# Nanobody mutations at the surface of an archaeal response regulatory domain

The target is a response regulatory domain-containing protein from a Candidatus Lokiarchaeota archaeon, and the sequence used may be a single domain of it. The binding site spans two helices and their adjoining loops, and presents both hydrophobic and polar side chains.

Target sequence: MVSIFIVEDDLSLQKLYEMMISTFGFKVVGKANNGKEAIEMYNALNNKPNVILMDHRMPVQNGLDTALILLKLKKPPKIIFTSADISIRSRALAIGGLTFLEKPFTVRALHNEIIKALAKS

Starting nanobody (VHH, 124 residues): QVQLQESGGGLVQAGGSLKLSCTASGLTFSDYIMGWFRQIARKKREFVASIFSSGGGTNYLDSVKGRFIISRDDAKNTLYLQMNSLKPEDTAVYYCAALDLDTTSLSEENFDYWGQGTQVTVSS

Folding the sequences together gives this model.
Amino acid sequence: MVSIFIVEDDLSLQKLYEMMISTFGFKVVGKANNGKEAIEMYNALNNKPNVILMDHRMPVQNGLDTALILLKLKKPPKIIFTSADISIRSRALAIGGLTFLEKPFTVRALHNEIIKALAKS
Amino acid sequence: QVQLQESGGGLVQAGGSLKLSCTASGLTFSDYIMGWFRQIARKKREFVASIFSSGGGTNYLDSVKGRFIISRDDAKNTLYLQMNSLKPEDTAVYYCAALDLDTTSLSEENFDYWGQGTQVTVSS
């Protein structure tokens, strides 16, 4: 079962993402509202998620800073960034983010990027 | 113009079963996530079930999981909800809804198209 971890501070968006991802046939294994919570929850998971959907602008700790910590792990997760702030795209990819989805993105684009992330070894 | 029409609602005794249908016109079903929502009197409309494609991924409200089965027939542009082991708390107006896979309105929480609703009443 493909597992997704959602990191998004907007609870309405988080709920929508969970509904869509579950409807794609994937499992949402965690939901975090900021980067600090995301790191704590990720470390606590016995089975690490296949993909993290990572928003950038969040309180407490933003997506880039959070991803820097997670991507330095011995077995780093695959991270799909989401943001309305296109200016961070080059940095997100340079630090090892798998891809970047500019908000607003389509349901089809989200599904396609998850499928592509899973195809990569 | 997209139109969604629900049918199959009615009065049923607790423990009984009912099958809802939703026919669609003006859309190609394969371009949409289809879903069922319900509105219990004096409450906000709540998600019940959704389906990505025929035989594909599905999602259910926890309280209906194992009792309700969503399905779709893309050739007939028809969405179904098989409701089993019905309880009085399932009493609601049930709405068919469609979310365009190519919409960019993801931040709005709403499906793009909605039916008029069909009443399901479960008596004790």

Residues are numbered sequentially along each chain, without an antibody numbering scheme. All structures and effects on binding are computed predictions, and none is measured.

In the starting complex, the binder's CDR2 lies over target S22, T23, F24 and H111, and its framework F47 meets target M19. CDR3 reaches target L16, M19 and M20 and follows the stretch from target P104 to R108. Mutations always refer to the binder. Each design is made from and compared with the template, the best design up to that point.

## CDR3 and CDR2 against the helices

S107P ranks far worse than the starting nanobody. The CDR3 serine only grazes target L16, and the proline variant has no reliable bound pose. Proline restricts the backbone and removes its amide hydrogen, which may not suit the loop as it lies in this template.

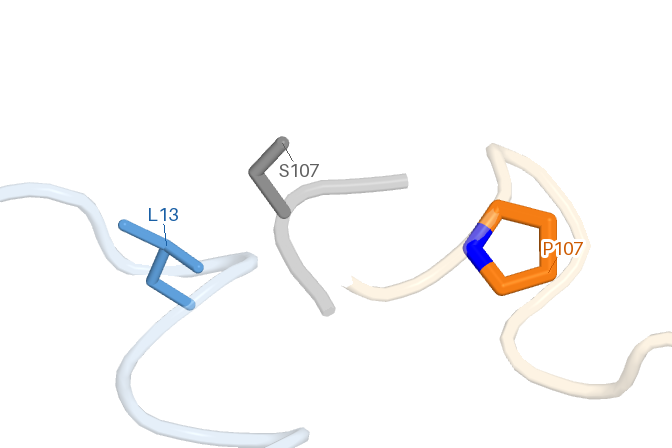
S107P near target L13, overlaid on the template's pose, with the old side chain in gray, the new one in orange and the target in blue. Here and below, any dashes link polar atoms that lie close in one sampled model; some don't hold up in repeat predictions, and the text doesn't count them.

F52Y/T104E/S107P is also a far poorer predicted binder. In the template, binder F52 rests against target T23, F24 and H111, and binder T104 against target P104. The variant cannot be placed with confidence. Because S107P is damaging alone in this template, the result says little about the other two mutations.

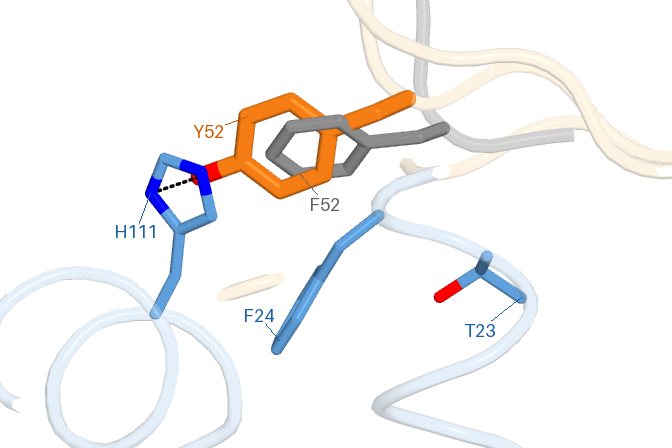
F52Y with target T23, F24 and H111.

N59Y/L106R/F111Y is predicted to be severely damaging. Binder N59 originally contacts target S22, binder F111 meets target M19, and binder L106 lies against target L16, M20 and F105. No dependable pose remains. A charged arginine on that hydrophobic patch is a plausible cause, although it is not tested alone.

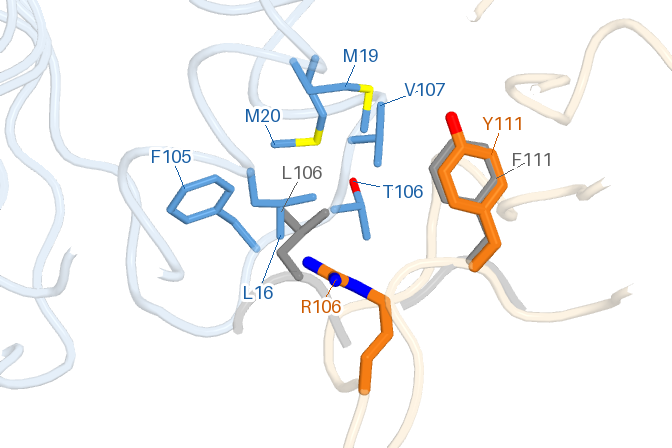
L106R and F111Y overlaid on the template's pose, near target L16, M19, M20 and F105.

L106H ranks far worse, and its placement is uncertain. This single mutation exchanges an aliphatic side chain for a polar ring, suggesting that the patch formed by target L16, M20 and F105 favors a nonpolar partner.

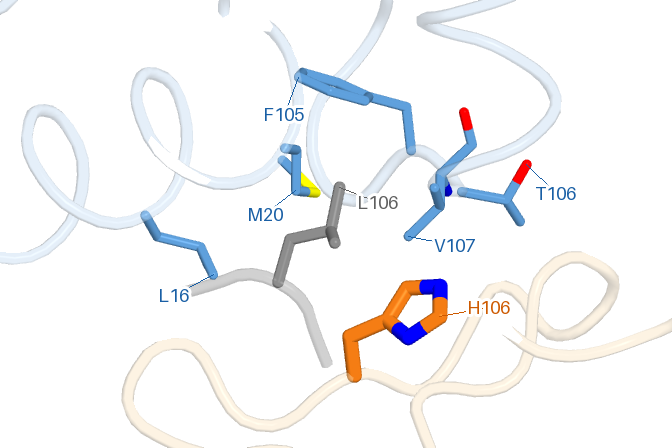
L106H overlaid on the template's pose, beside target L16, M20 and F105.

F52H/T58L/F111W is a poorer predicted binder. It changes the binder's rings facing target F24 and M19, together with a CDR2 threonine that brushes target S22 and T23. The complex is too uncertain to show which change matters.

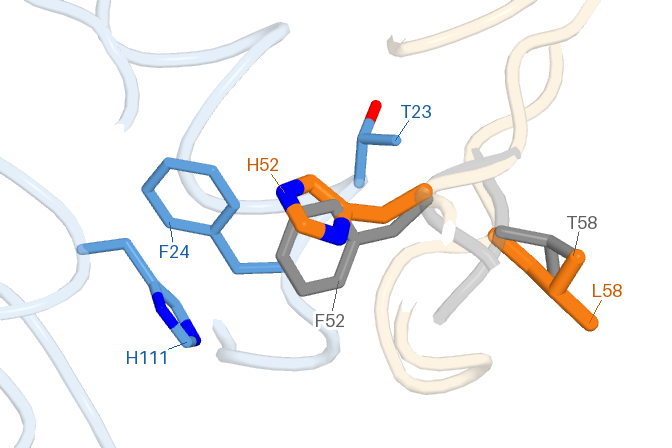
F52H and T58L overlaid on the template's pose, with target T23, F24 and H111.

L101K/T103P/L106Y ranks far below the template. Binder L101 normally lies against target V107 and R108 and forms backbone hydrogen bonds with them, while binder T103 lightly touches target residues 105 to 107. The variant lacks a credible pose. Lysine near an arginine, proline in the loop and a bulky, more polar ring on the hydrophobic patch could each contribute.

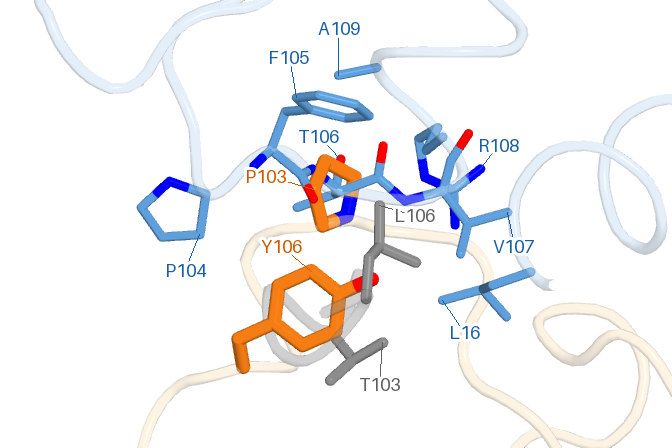
L106Y and T103P overlaid on the template's pose, near target L16 and the stretch from P104 to A109.

## The margins of the interface

G57N is predicted to be strongly damaging. The CDR2 glycine makes only glancing contact with target T23, F24 and G25, yet the asparagine variant has no well-defined pose. There may be little room for a side chain here, or the loop may depend on glycine's backbone freedom.

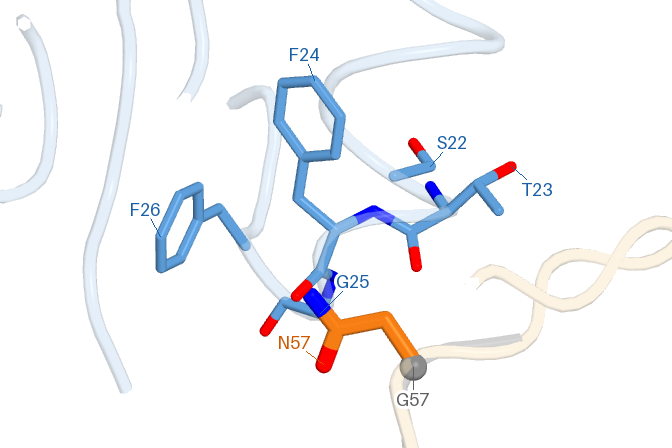
G57N overlaid on the template's pose, next to target T23, F24 and G25.

D100Y ranks far worse. The CDR3 aspartate scarcely reaches target V107, and the tyrosine variant is not reliably positioned. The contacts do not explain a loss this large.

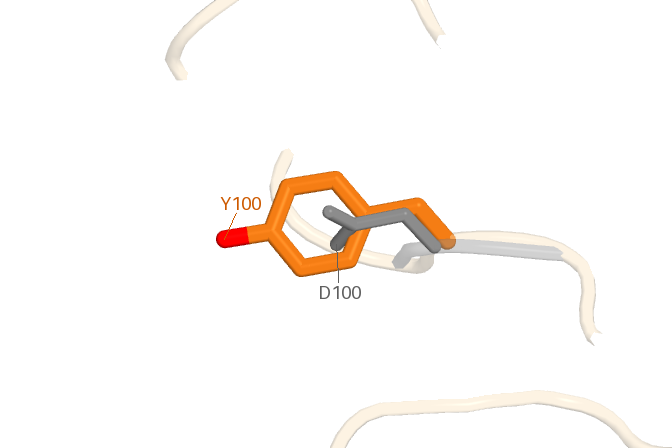
D100Y overlaid on the template's pose, with no target residue close enough to be drawn.

## Binder position 52 and the CDR3 periphery

F52M/N59D/T104Y is a poorer predicted binder. It replaces the ring facing target F24 and H111 with a flexible chain, puts a charge by target S22 and adds bulk by target P104. With no trustworthy pose, these effects cannot be separated.

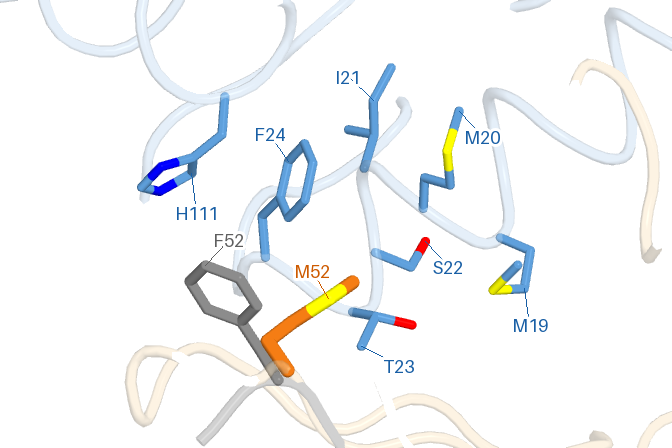
F52M overlaid on the template's pose, near target T23, F24 and H111.

F52L ranks far worse, and its binding mode is unresolved. Leucine keeps the position hydrophobic but lacks the flat ring that meets target T23, F24 and H111. Hydrophobicity alone therefore appears insufficient.

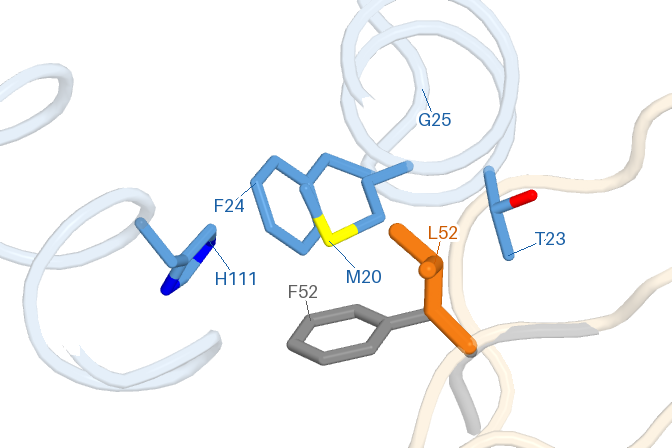
F52L overlaid on the template's pose, with target T23, F24 and H111.

E109Q is predicted to be tolerated, ranking about level with the template. Neither side chain at this CDR3 position makes a persistent contact with the target, consistent with the charge mattering little. The mutation is not carried forward.

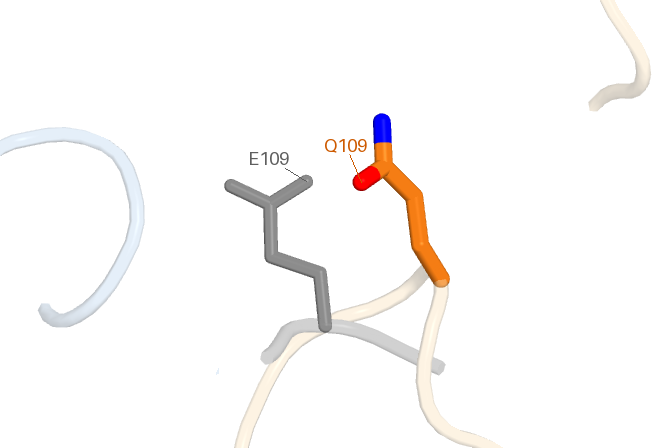
E109Q, with the template laid onto the new pose and no target residue close enough to be drawn.

For F52W, the prediction is a poorer binder. Tryptophan remains aromatic, but the contacts with target T23, F24 and H111 give way to an uncertain pose. Together with the leucine and histidine variants, this suggests that the site is selective for ring size and shape.

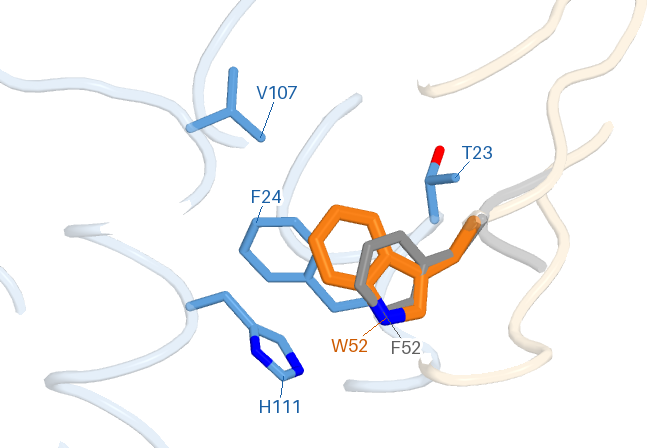
F52W with target T23, F24, V107 and H111.

## CDR3 between the helices and the target loops

F52Y/D102E/S105L ranks far better and becomes the template. Binder Y52 keeps the phenylalanine's contacts and adds a hydrogen bond to target H111. Binder E102 preserves the salt bridge to target R108 and also lies against that side chain.

The largest change in contacts is at binder position 105, where serine had no stable partner. Leucine nestles among target L16, Y17, M20, F105, T106, V107 and L110, and its backbone hydrogen-bonds to that of target F105. Binder L106 leaves target L16 and M20 and gains target P104, while binder T103 forms a backbone hydrogen bond with target V107. The salt bridge between binder D31 and target R108 is lost. Fuller occupation of the hydrophobic pocket is a likely source of the gain, but none of the three mutations is isolated.

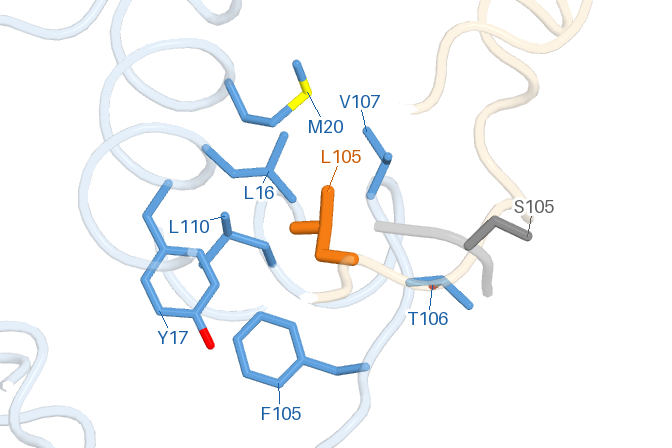
S105L among target L16, Y17, M20, F105, V107 and L110, with the previous template laid onto the new pose.

S107P, made in this new template, is predicted to be advantageous and is carried forward. The serine here only skims target D10, S12 and L13, whereas proline settles against D10 and L13. The same mutation was strongly damaging in the starting nanobody, where the serine lay by target L16. The rearranged CDR3 probably now offers a backbone geometry and a neighboring surface that suit proline.

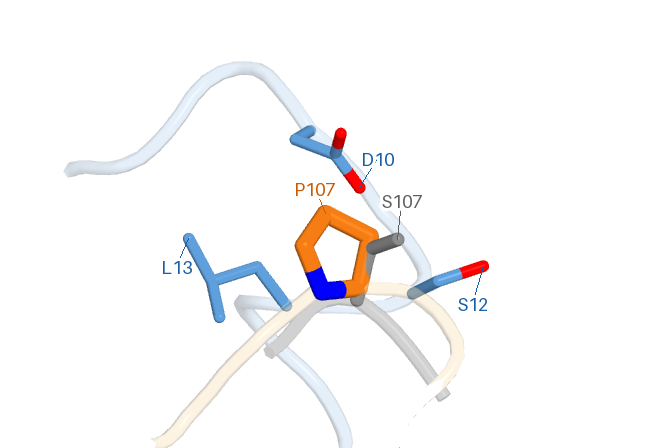
S107P beside target D10, S12 and L13.

## CDR2 around target T23, with changes in the other loops

S50Q ranks worse. Like the CDR2 serine, glutamine contacts target T23 and hydrogen-bonds to it. However, binder N59 loses its contact with target S22, while binder P107 gains one with target S12. The longer side chain may shift the binder slightly, although the contacts explain the decline only in part.

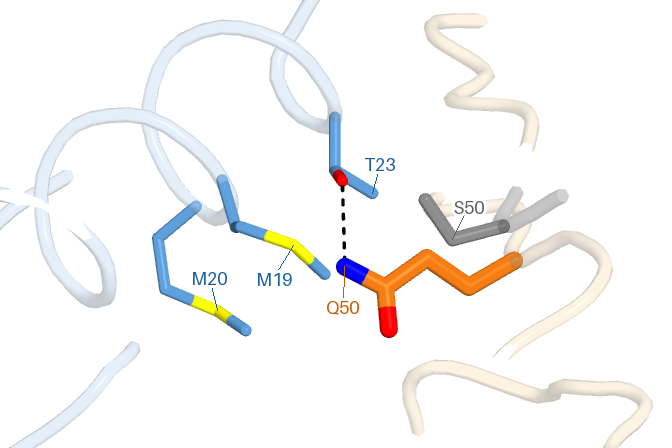
S50Q with target M19, M20 and T23.

I51N leaves the ranking essentially unchanged and is not retained. Both side chains at this CDR2 position are marginal to target T23, so the interface appears indifferent to the change in polarity.

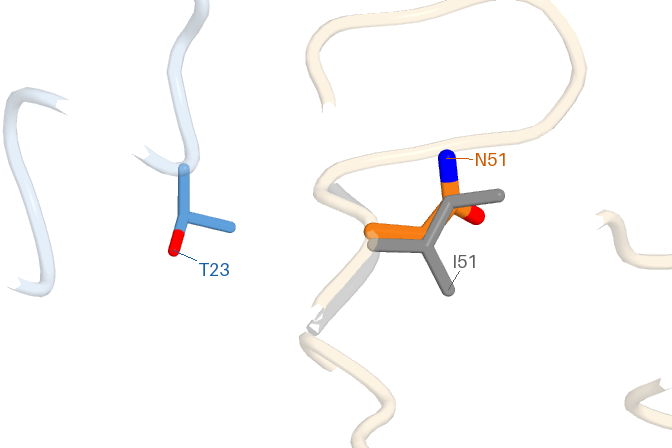
I51N near target T23.

D31W/I51N/G57L is a far poorer predicted binder. In CDR1, W31 loses the aspartate's faint contact with target R108. Binder N51 no longer reaches target T23, and binder L57 grazes only target F24. The hydrogen bond from binder S50 to target T23 disappears, as do the contacts of binder F47 with target M19 and binder T104 with target F105.

New contacts from binder F37 and F111 to target M19, and a hydrogen bond from binder E108 to target S12, do not compensate. Since I51N alone is tolerated and G57N was damaging earlier, loss of the glycine is a reasonable suspect, but D31W cannot be excluded.

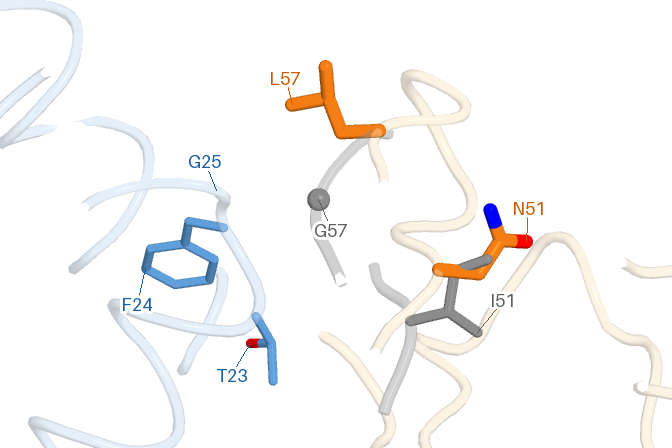
G57L and I51N near target T23, F24 and G25.

S50G/D100L/L105I ranks far worse. Binder G50 lacks the hydroxyl that bonded to target T23, and binder L100 stays as peripheral to target V107 as the aspartate was. Binder I105 keeps the leucine's pocket contacts and backbone hydrogen bond, and also reaches target T106. Elsewhere, binder L101 loses its side-chain contact with target V107 and binder T104 parts from target F105, while binder F111 gains target M19. The missing hydrogen bond and a looser CDR3 may both contribute, but no single mutation can be blamed.

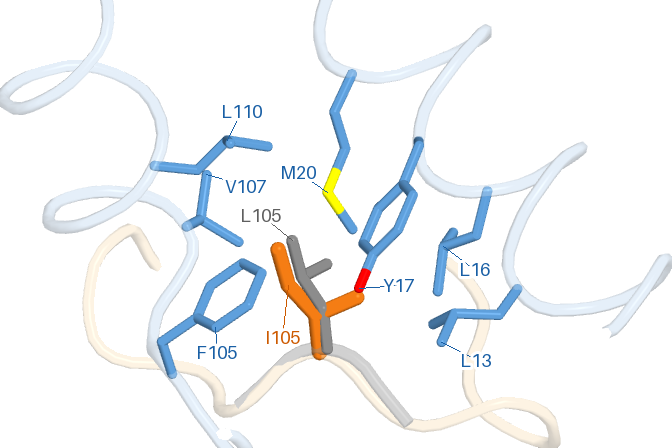
L105I among target L13, L16, Y17, M20, F105, V107 and L110.

## The final complex

The best design overall is F52Y/D102E/S105L/S107P. It is a far better predicted binder than the starting nanobody, and its interface is modelled with confidence.

Final sequence: QVQLQESGGGLVQAGGSLKLSCTASGLTFSDYIMGWFRQIARKKREFVASIYSSGGGTNYLDSVKGRFIISRDDAKNTLYLQMNSLKPEDTAVYYCAALDLETTLLPEENFDYWGQGTQVTVSS

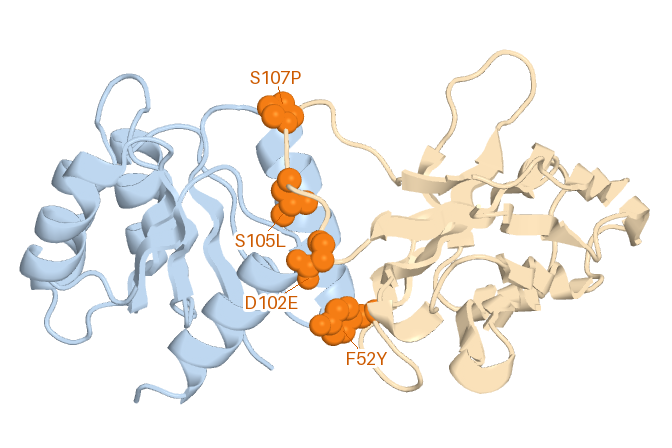
The final complex, with the target in pale blue, the binder in pale orange and the side chains that differ from the start as orange spheres.

## What the target wants from a binder

The predictions favor an aliphatic side chain in the pocket lined by target L16, Y17, M20, F105, V107 and L110, supplied here by binder L105. Alongside it, the backbone of binder L101, T103 and L105 hydrogen-bonds to that of target F105, V107 and R108, and acidic binder E102 pairs with target R108. Proline at binder position 107 is favored against target D10 and L13, but only in the rearranged loop.

On the CDR2 side, the predictions favor a six-membered aromatic ring at binder position 52, with tyrosine able to hydrogen-bond to target H111. They also favor a small hydrogen-bonding serine at binder position 50, facing target T23, and glycine at binder position 57.

The predictions disfavor polar or charged side chains on the hydrophobic patch, leucine or tryptophan at binder position 52, and a longer side chain at binder position 50. Light contact does not mean that a position is free to vary: binder I51 and E109 tolerate the substitutions tried, but every design that replaces binder G57 or D100 ranks far worse.